Student: The target is a bacterial UBC core domain-containing protein: MSLLPSADRRYLAGRGLEYREVTDGAQRGVILTGFRLPSAKYQVDAASILILLPSGYPDVAPDMFYALPWLQLVPAQRYPKAADQPVQFEGHRWQRWSRHNTSWRPGVDGLSTMLKRVEQALLEAA

The starting binder is a nanobody: QVQLVESGGGLVQPGRSLRLSCAASGYTSNFIYMAWYRQAPGKQRELVASILINGSTKYADSVKGRFTISRDNGKNTVYLQMNSLKPEDTAVYYCNVNGPDYWGQGTQVTVSS

Co-folded model of the target and the binder:
Amino acid sequence: MSLLPSADRRYLAGRGLEYREVTDGAQRGVILTGFRLPSAKYQVDAASILILLPSGYPDVAPDMFYALPWLQLVPAQRYPKAADQPVQFEGHRWQRWSRHNTSWRPGVDGLSTMLKRVEQALLEAA
Amino acid sequence: QVQLVESGGGLVQPGRSLRLSCAASGYTSNFIYMAWYRQAPGKQRELVASILINGSTKYADSVKGRFTISRDNGKNTVYLQMNSLKPEDTAVYYCNVNGPDYWGQGTQVTVSS
């Protein structure tokens, strides 16, 4: 049985995003593979992006997202602000991107909302 | 515990080739990102080449056309084929996978007459 509401699955398919639903113990999530990054900003052009699904999702917001590899700003070769802590998931230590999620509308918001936030964070990171 | 061991460094004349290897041990066969960095005396460590699990590669401008990164997932190993070596390529070369936690000890490459 899918971990995602059907609206989320339709959204991901409509964007042509490659993904897999994952669990690790009690933690549930979705991994977007080959997620494109802003051009010339990071040491790689694509990454895996993990979004952990909290209990009560989609009524409860995901809070943070996680990247693998850890993303460094170029040419500085440093991690962005608030992106220097790990989380263990699926045998790997993922880069935690700590971002505030200050507005979430149950019944309205979902992965479309979260991925816009991910994209904005990746674009604006310093 | 993941351990990375570089090999293949040495002293060579300009124009010659070397092949670096970095073998990973300690469990992780799904390295999404494998990379070579280098650090010359008095300089910052710089990315030389990287390779993602899907085969996508990236190279520093100074090595494009001369260096080739590759990986063998069955052996958990990343390689750097370094052709047409120049004195400017002299550095310690470090292997890195996925993030800040996993670096090799480095292997010295010296290109000199």
């Amino acid at each position: 049985m899918s971990l995602l509401p059907s609206a989320d699955r339709r959204y991901l398919a409509g964007r042509g995003l490659e993904y897999r639903e994952v669990t690790d113990g009690a933690q549930r999530g979705v991994i977007l593979t080959g997620f494109r990054l802003p051009s010339a900003k990071y040491q790689v052009d694509a990454a895996s992006i993990l979004i952990l699904l909290p209990s009560g999702y989609p009524d409860v917001a995901p809070d943070m997202f996680y990247a693998l590899p850890w993303l460094q700003l170029v040419p500085a070769q440093r991690y962005p602000k608030a992106a220097d802590q790990p989380v263990q998931f699926e045998g790997h230590r993922w880069q935690r991107w700590s971002r505030h999620n200050t507005s979430w509308r149950p019944g309205v918001d979902g992965l479309s909302t979260m991925l816009k936030r991910v994209e904005q964070a990746l674009l604006e990171a310093a | 515990q993941v351990q990375l061991v570089e090999s293949g460094g040495g002293l060579v004349q300009p124009g010659r080739s070397l092949r670096l290897s970095c073998a990973a041990s300690g469990y992780t066969s799904n390295f999404i990102y494998m990379a070579w960095y280098r650090q010359a005396p008095g300089k910052q460590r710089e990315l030389v080449a990287s390779i993602l699990i899907n085969g996508s590669t990236k190279y520093a401008d100074s090595v494009k056309g001369r260096f080739t990164i590759s990986r063998d997932n069955g052996k958990n190993t990343v390689y750097l084929q370094m052709n047409s070596l120049k004195p400017e390529d002299t550095a310690v070369y470090y292997c890195n996978v996925n993030g800040p936690d996993y670096w090799g000890q480095g292997t010295q490459v010296t290109v000199s007459s």

With each chain numbered sequentially, not by an antibody scheme, what does the site look like?

Tutor: It spans target loops around Tyr42 to Asp45, Pro69 to Tyr79 and Gly91, plus strand residues Leu68, His92 and Arg93. The binder's CDR1 rests on Leu68, Gln43, Val44 and Pro69, its CDR2 Lys58 pairs with Asp45, and its framework hydrogen-bonds to Gln72 and Gln77. CDR3 lies against Trp70, Tyr79 and Arg93. All structures and binding effects here are computed estimates awaiting experimental confirmation.

Student: Take each replacement as a binder change, compared with the parent, the best design so far. Does Tyr102Glu make the association less stable?

Tutor: Yes, far less stable, by prediction. CDR3's Tyr102 only grazes target Arg93. Glutamate might seem a natural partner for arginine, yet no reliable binding mode emerges, and the contacts don't say why.

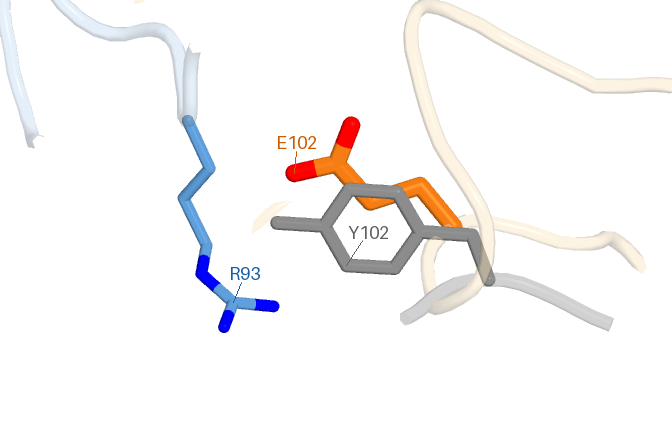
Tyr102Glu near target Arg93, with the old side chain gray, the new one orange and target residues blue. Dashes in these pictures mark polar contacts in a single prediction; the text goes by what most predictions agree on, which may be fewer bonds.

Student: How would you classify Gly99Ala?

Tutor: Strongly affinity-reducing, as modelled. CDR3's Gly99 brushes target Trp70 and Tyr79, and one added methyl leaves the docking uncertain. Perhaps space is tight, or the loop needs glycine's backbone freedom.

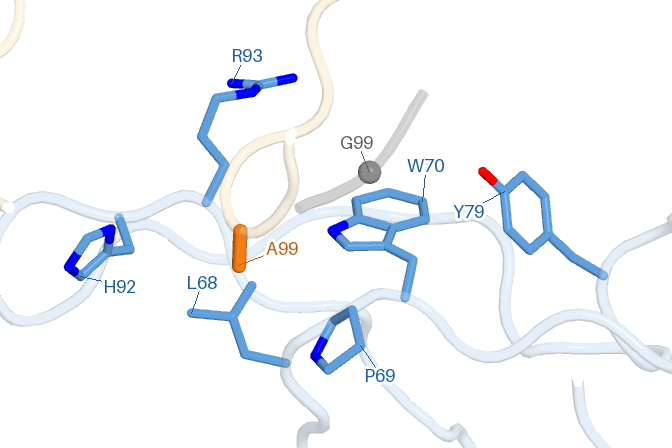
Gly99Ala overlaid on the parent's pose, near target Trp70 and Tyr79.

Student: Should Gly99Ser/Tyr102Ile go into affinity maturation?

Tutor: No; predicted binding suffers badly. Light contacts with target Trp70, Tyr79 and Arg93 give way to an unresolved interface. Both positions have already proved sensitive, so either could be responsible.

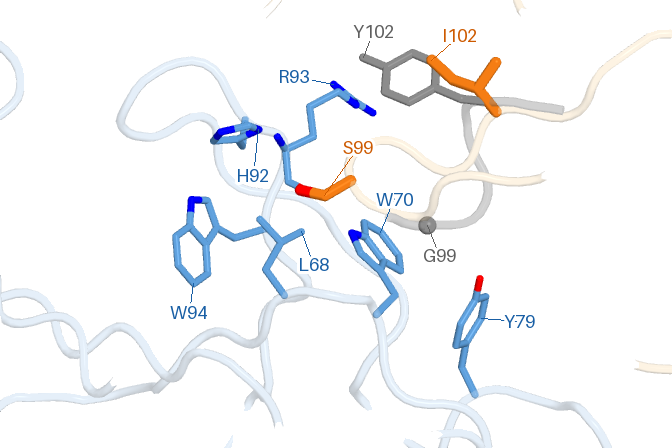
Gly99Ser/Tyr102Ile overlaid on the parent's pose, near target Trp70, Tyr79 and Arg93.

Student: What is your estimate for Gly99Met?

Tutor: It likely impairs binding severely. Methionine is flexible and could in principle pack against the target's aromatic rings, but as with alanine, no convincing complex forms.

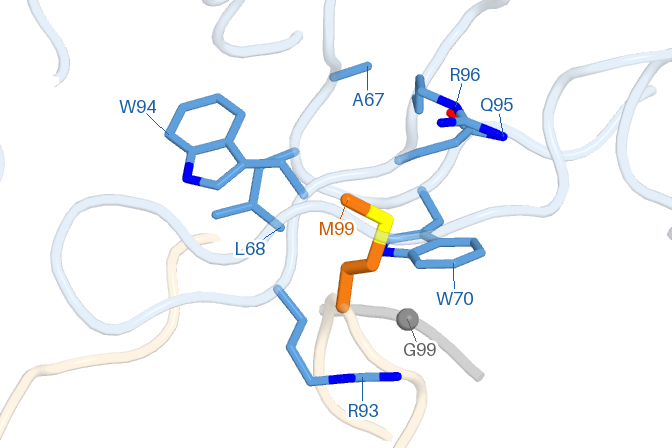
Gly99Met overlaid on the parent's pose, near target Leu68, Trp70 and Arg93.

Student: If I introduce Ile32Val, does binding go down?

Tutor: No, it is expected to hold steady. The shorter CDR1 side chain still packs against target Leu68, so the missing carbon seems dispensable. Binder Asn98 adds a hydrogen bond to target His92 without clear benefit, and Ile32 stays.

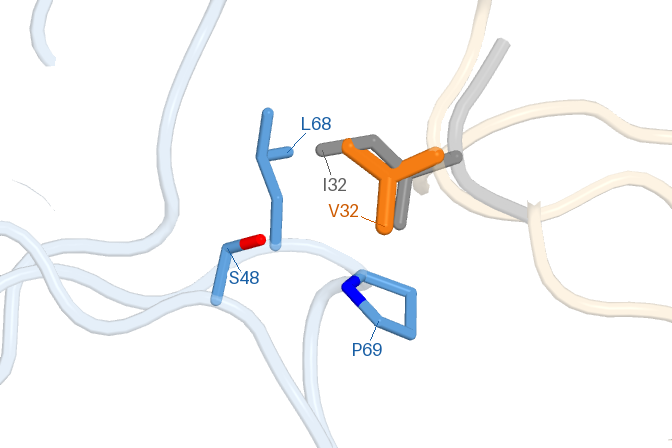
Ile32Val beside target Leu68 and Pro69.

Student: Is Ile53Asn/Asn98Tyr a good or bad idea?

Tutor: Bad; modelled binding drops sharply, with no dependable placement. CDR2's Ile53 has no lasting target contact, while CDR3's Asn98 packs against target Leu68 and bonds backbone to backbone with Trp70. A bulky tyrosine might disturb that pairing, but the replacements aren't separated.

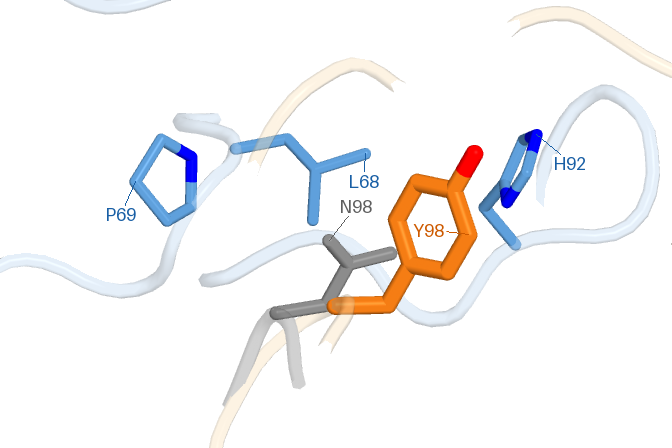
Asn98Tyr near target Leu68, Pro69 and His92.

Student: Does Asp101Asn destabilize the complex?

Tutor: Yes, greatly, in the prediction. CDR3's Asp101 packs against target Arg93 and forms a salt bridge with it. Asparagine keeps the shape but loses the charge, apparently with nothing to compensate, and the pose becomes uncertain.

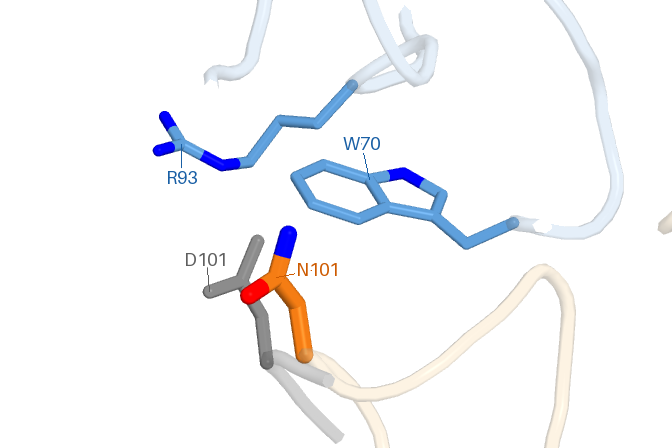
Asp101Asn near target Trp70 and Arg93.

Student: Which class does Asp101Phe fall into?

Tutor: Neutral for predicted affinity. The salt bridge goes here too, but the ring packs against target Trp70, Pro86 and Arg93. This suggests that packing can substitute for charge. The parent keeps Asp101.

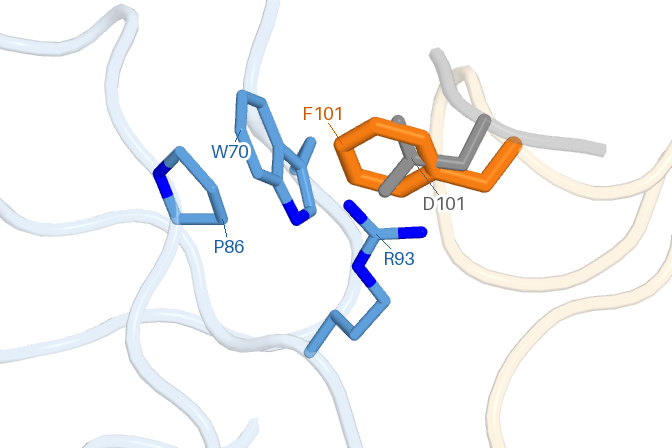
Asp101Phe among target Trp70, Pro86 and Arg93.

Student: Does Pro100Leu belong in the maturation round?

Tutor: Yes; it is predicted to boost binding and becomes the parent. CDR3's proline packs against target Trp70 and Tyr79, whereas leucine keeps only Trp70. However, the backbones of binder Gly99 and Asp101 now hydrogen-bond to Tyr79. Removing proline's constraint may let the loop settle better, even though Asp101 leaves target Arg93 and binder Lys58 loses its bond to target Tyr42's backbone.

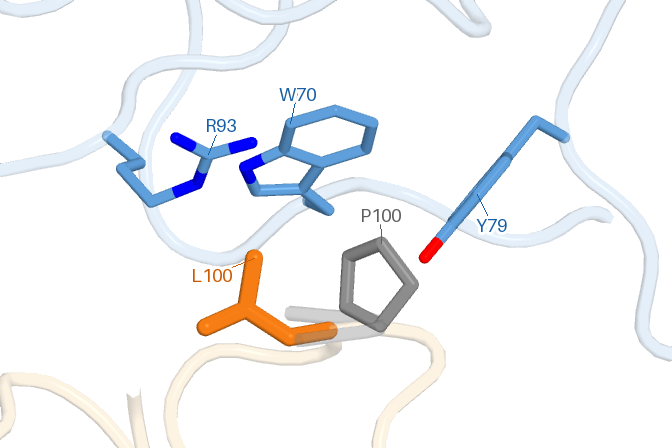
Pro100Leu near target Trp70, Tyr79 and Arg93.

Student: Would Ser50Gly improve, impair or maintain binding?

Tutor: It likely improves it, and is carried forward. Neither residue at this CDR2 position steadily touches the target, but binder Lys58 regains its bond to target Tyr42's backbone. The benefit is presumably indirect.

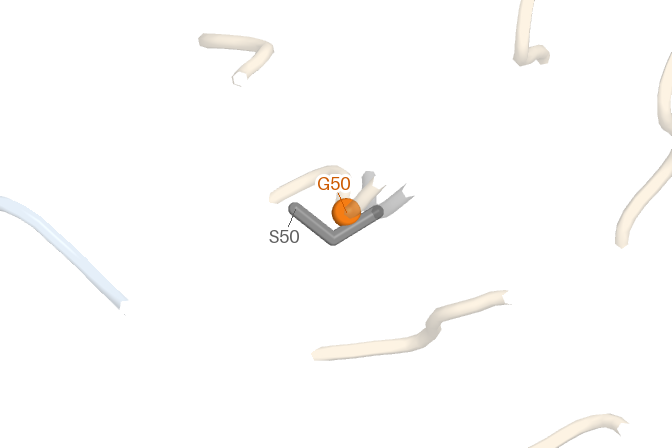
Ser50Gly, with no target residue close enough to draw.

Student: Does binding fall with Leu100Thr/Asp101Phe?

Tutor: Yes, the computed affinity drops. Thr100 still meets target Trp70. Phe101 keeps aspartate's contacts with Tyr79 and adds packing against Gln72, while binder Ser29 bonds to target His92. Smaller, more polar threonine may suit tryptophan less well, but neither replacement is isolated in this parent.

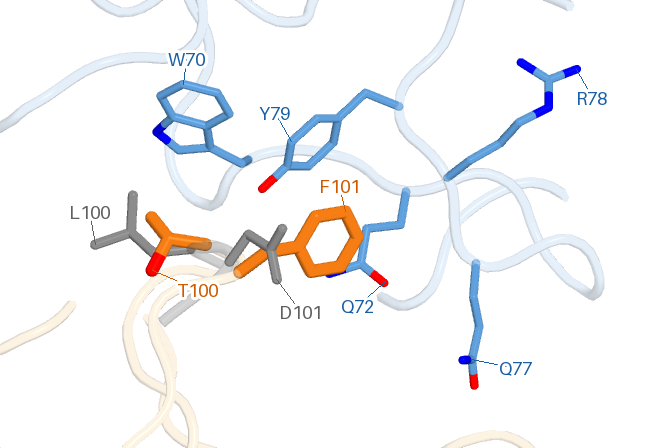
Leu100Thr/Asp101Phe near target Trp70, Gln72 and Tyr79.

Student: Good idea or bad: Gly99Val?

Tutor: Bad; expected binding collapses. In this parent, Gly99's backbone hydrogen-bonds to target Gln72 and Tyr79. Branched valine yields no trustworthy arrangement, plausibly because it obstructs that close approach.

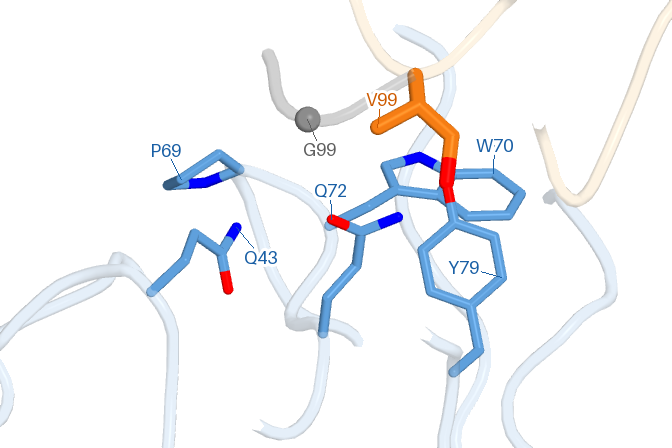
Gly99Val near target Trp70, Gln72 and Tyr79.

Student: Is the association less stable with Tyr33Ile/Asn98His?

Tutor: Yes, it is modelled as much less stable, with no clear docking. The pair removes CDR1's ring from target Gln43, Val44 and Pro69 and alters the residue meeting Leu68 and Trp70. Either change could matter.

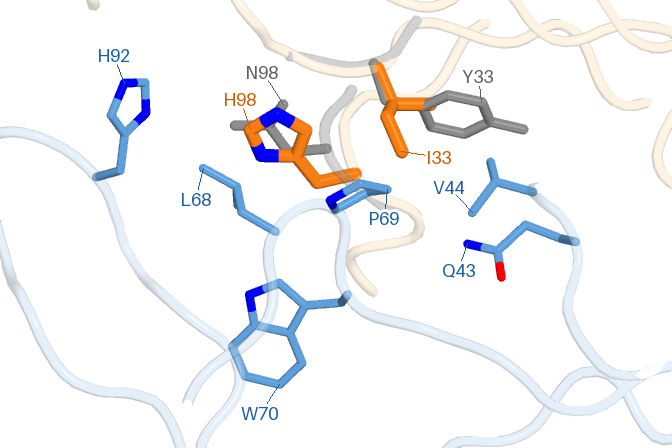
Tyr33Ile/Asn98His overlaid on the parent's pose, near target Gln43, Val44, Leu68 and Trp70.

Student: How does Leu100Phe/Tyr102Glu classify?

Tutor: Affinity-enhancing, by prediction, so this is the new parent. Phe100 extends leucine's packing from target Trp70 to Arg93. Glu102 forms a salt bridge with Arg93, where tyrosine had no steady contact. In CDR1, Tyr27 bonds to target Arg93's backbone, and Ser29 bonds to Gly91's backbone and packs against His92. Tyr102Glu was damaging in the starting design, so its effect seems to depend on the surrounding loop, and the credit here can't be divided.

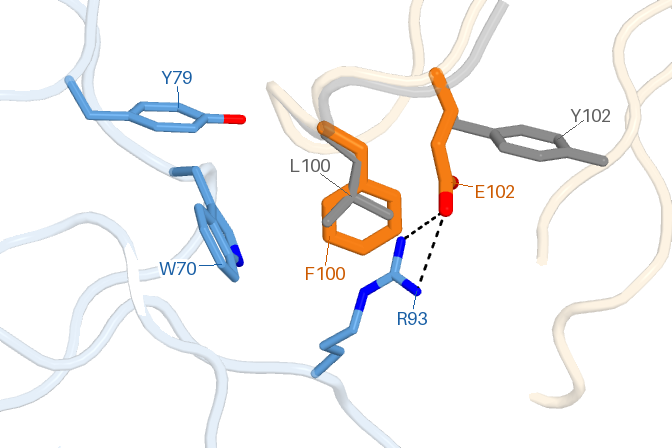
Leu100Phe/Tyr102Glu near target Trp70, Tyr79 and Arg93.

Student: Should Gly99Asp go into maturation?

Tutor: No; it seems to undermine modelled binding severely. Aspartate hydrogen-bonds to target Gln43 and keeps the backbone bond to Tyr79, but loses the one to Gln72. CDR1 also loses hydrogen bonds to target Gly91, His92 and Arg93, suggesting that fitting a side chain here shifts the binder.

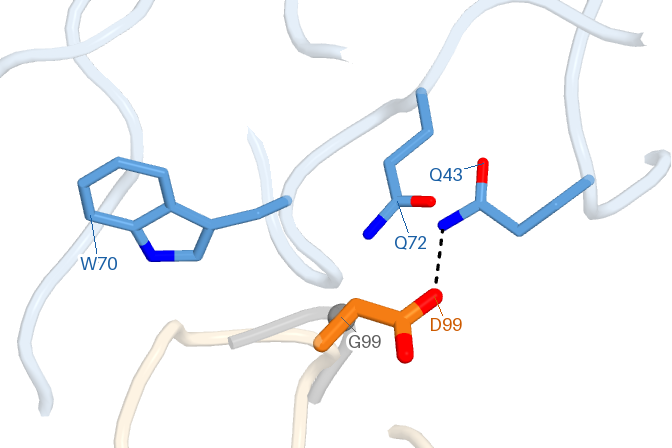
Gly99Asp near target Gln43, Trp70 and Gln72.

Student: What would you estimate for Phe100Val/Glu102Leu?

Tutor: It likely impairs binding. Val100 reaches target Trp70 but not Arg93, and uncharged Leu102 loses the salt bridge. CDR1 gives up its bonds to the backbones of target Gly91 and Arg93. New hydrogen bonds to target Gln72, Gln77 and His92 apparently don't compensate.

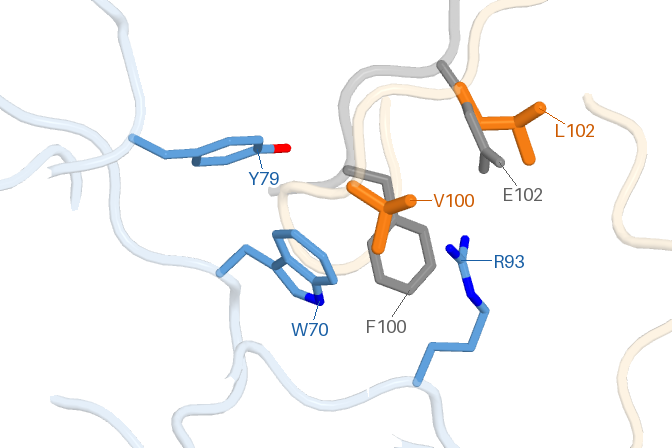
Phe100Val/Glu102Leu near target Trp70, Tyr79 and Arg93.

Student: With Phe100Val alone, does binding go down?

Tutor: Yes, it is predicted to drop even with Glu102 retained. Valine again misses target Arg93, and CDR1 loses contacts with Gly91 and His92, although the framework gains bonds to Gln72 and Gln77. This isolates position 100: a broad ring spanning Trp70 and Arg93 appears to serve better than a small branched group.

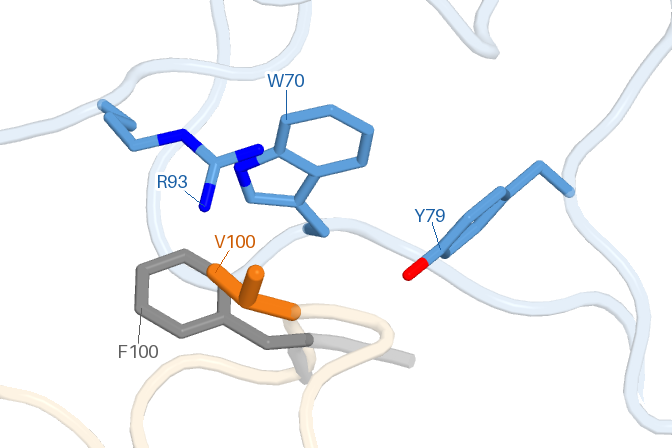
Phe100Val near target Trp70, Tyr79 and Arg93.

Student: Which design is best overall?

Tutor: The one carrying Ser50Gly/Pro100Phe/Tyr102Glu, predicted to bind far better than the start, with a confidently modelled interface: QVQLVESGGGLVQPGRSLRLSCAASGYTSNFIYMAWYRQAPGKQRELVAGILINGSTKYADSVKGRFTISRDNGKNTVYLQMNSLKPEDTAVYYCNVNGFDEWGQGTQVTVSS

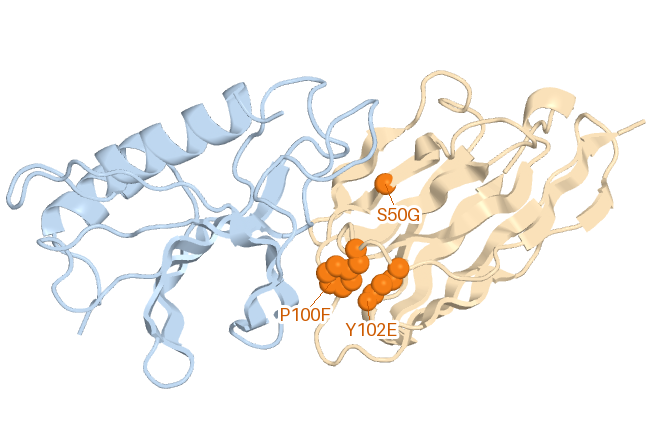
The final complex, with the target pale blue, the binder pale orange and side chains that differ from the start as orange spheres.

Student: So what does this target want from a binder?

Tutor: The predictions favor a CDR3 whose backbone lies close against target Trp70, Gln72 and Tyr79, using Asn98, Gly99 and Asp101. They favor a large aromatic at binder position 100, spanning target Trp70 and Arg93, and, in that setting, glutamate at 102 to pair with Arg93.

Around that core, the favored binder has Tyr27 and Ser29 meeting target Gly91 to Arg93, isoleucine or valine at 32 against Leu68, and Tyr33 over Gln43, Val44 and Pro69. Its Lys58 pairs with target Asp45, and glycine at 50 seems to help indirectly.

The predictions argue most consistently against any side chain at binder position 99. They also disfavor valine at 100 and, in the starting loop, asparagine at 101 or glutamate at 102. Larger residues at 98 and losing Tyr33 deserve caution, though those changes appear only in paired replacements.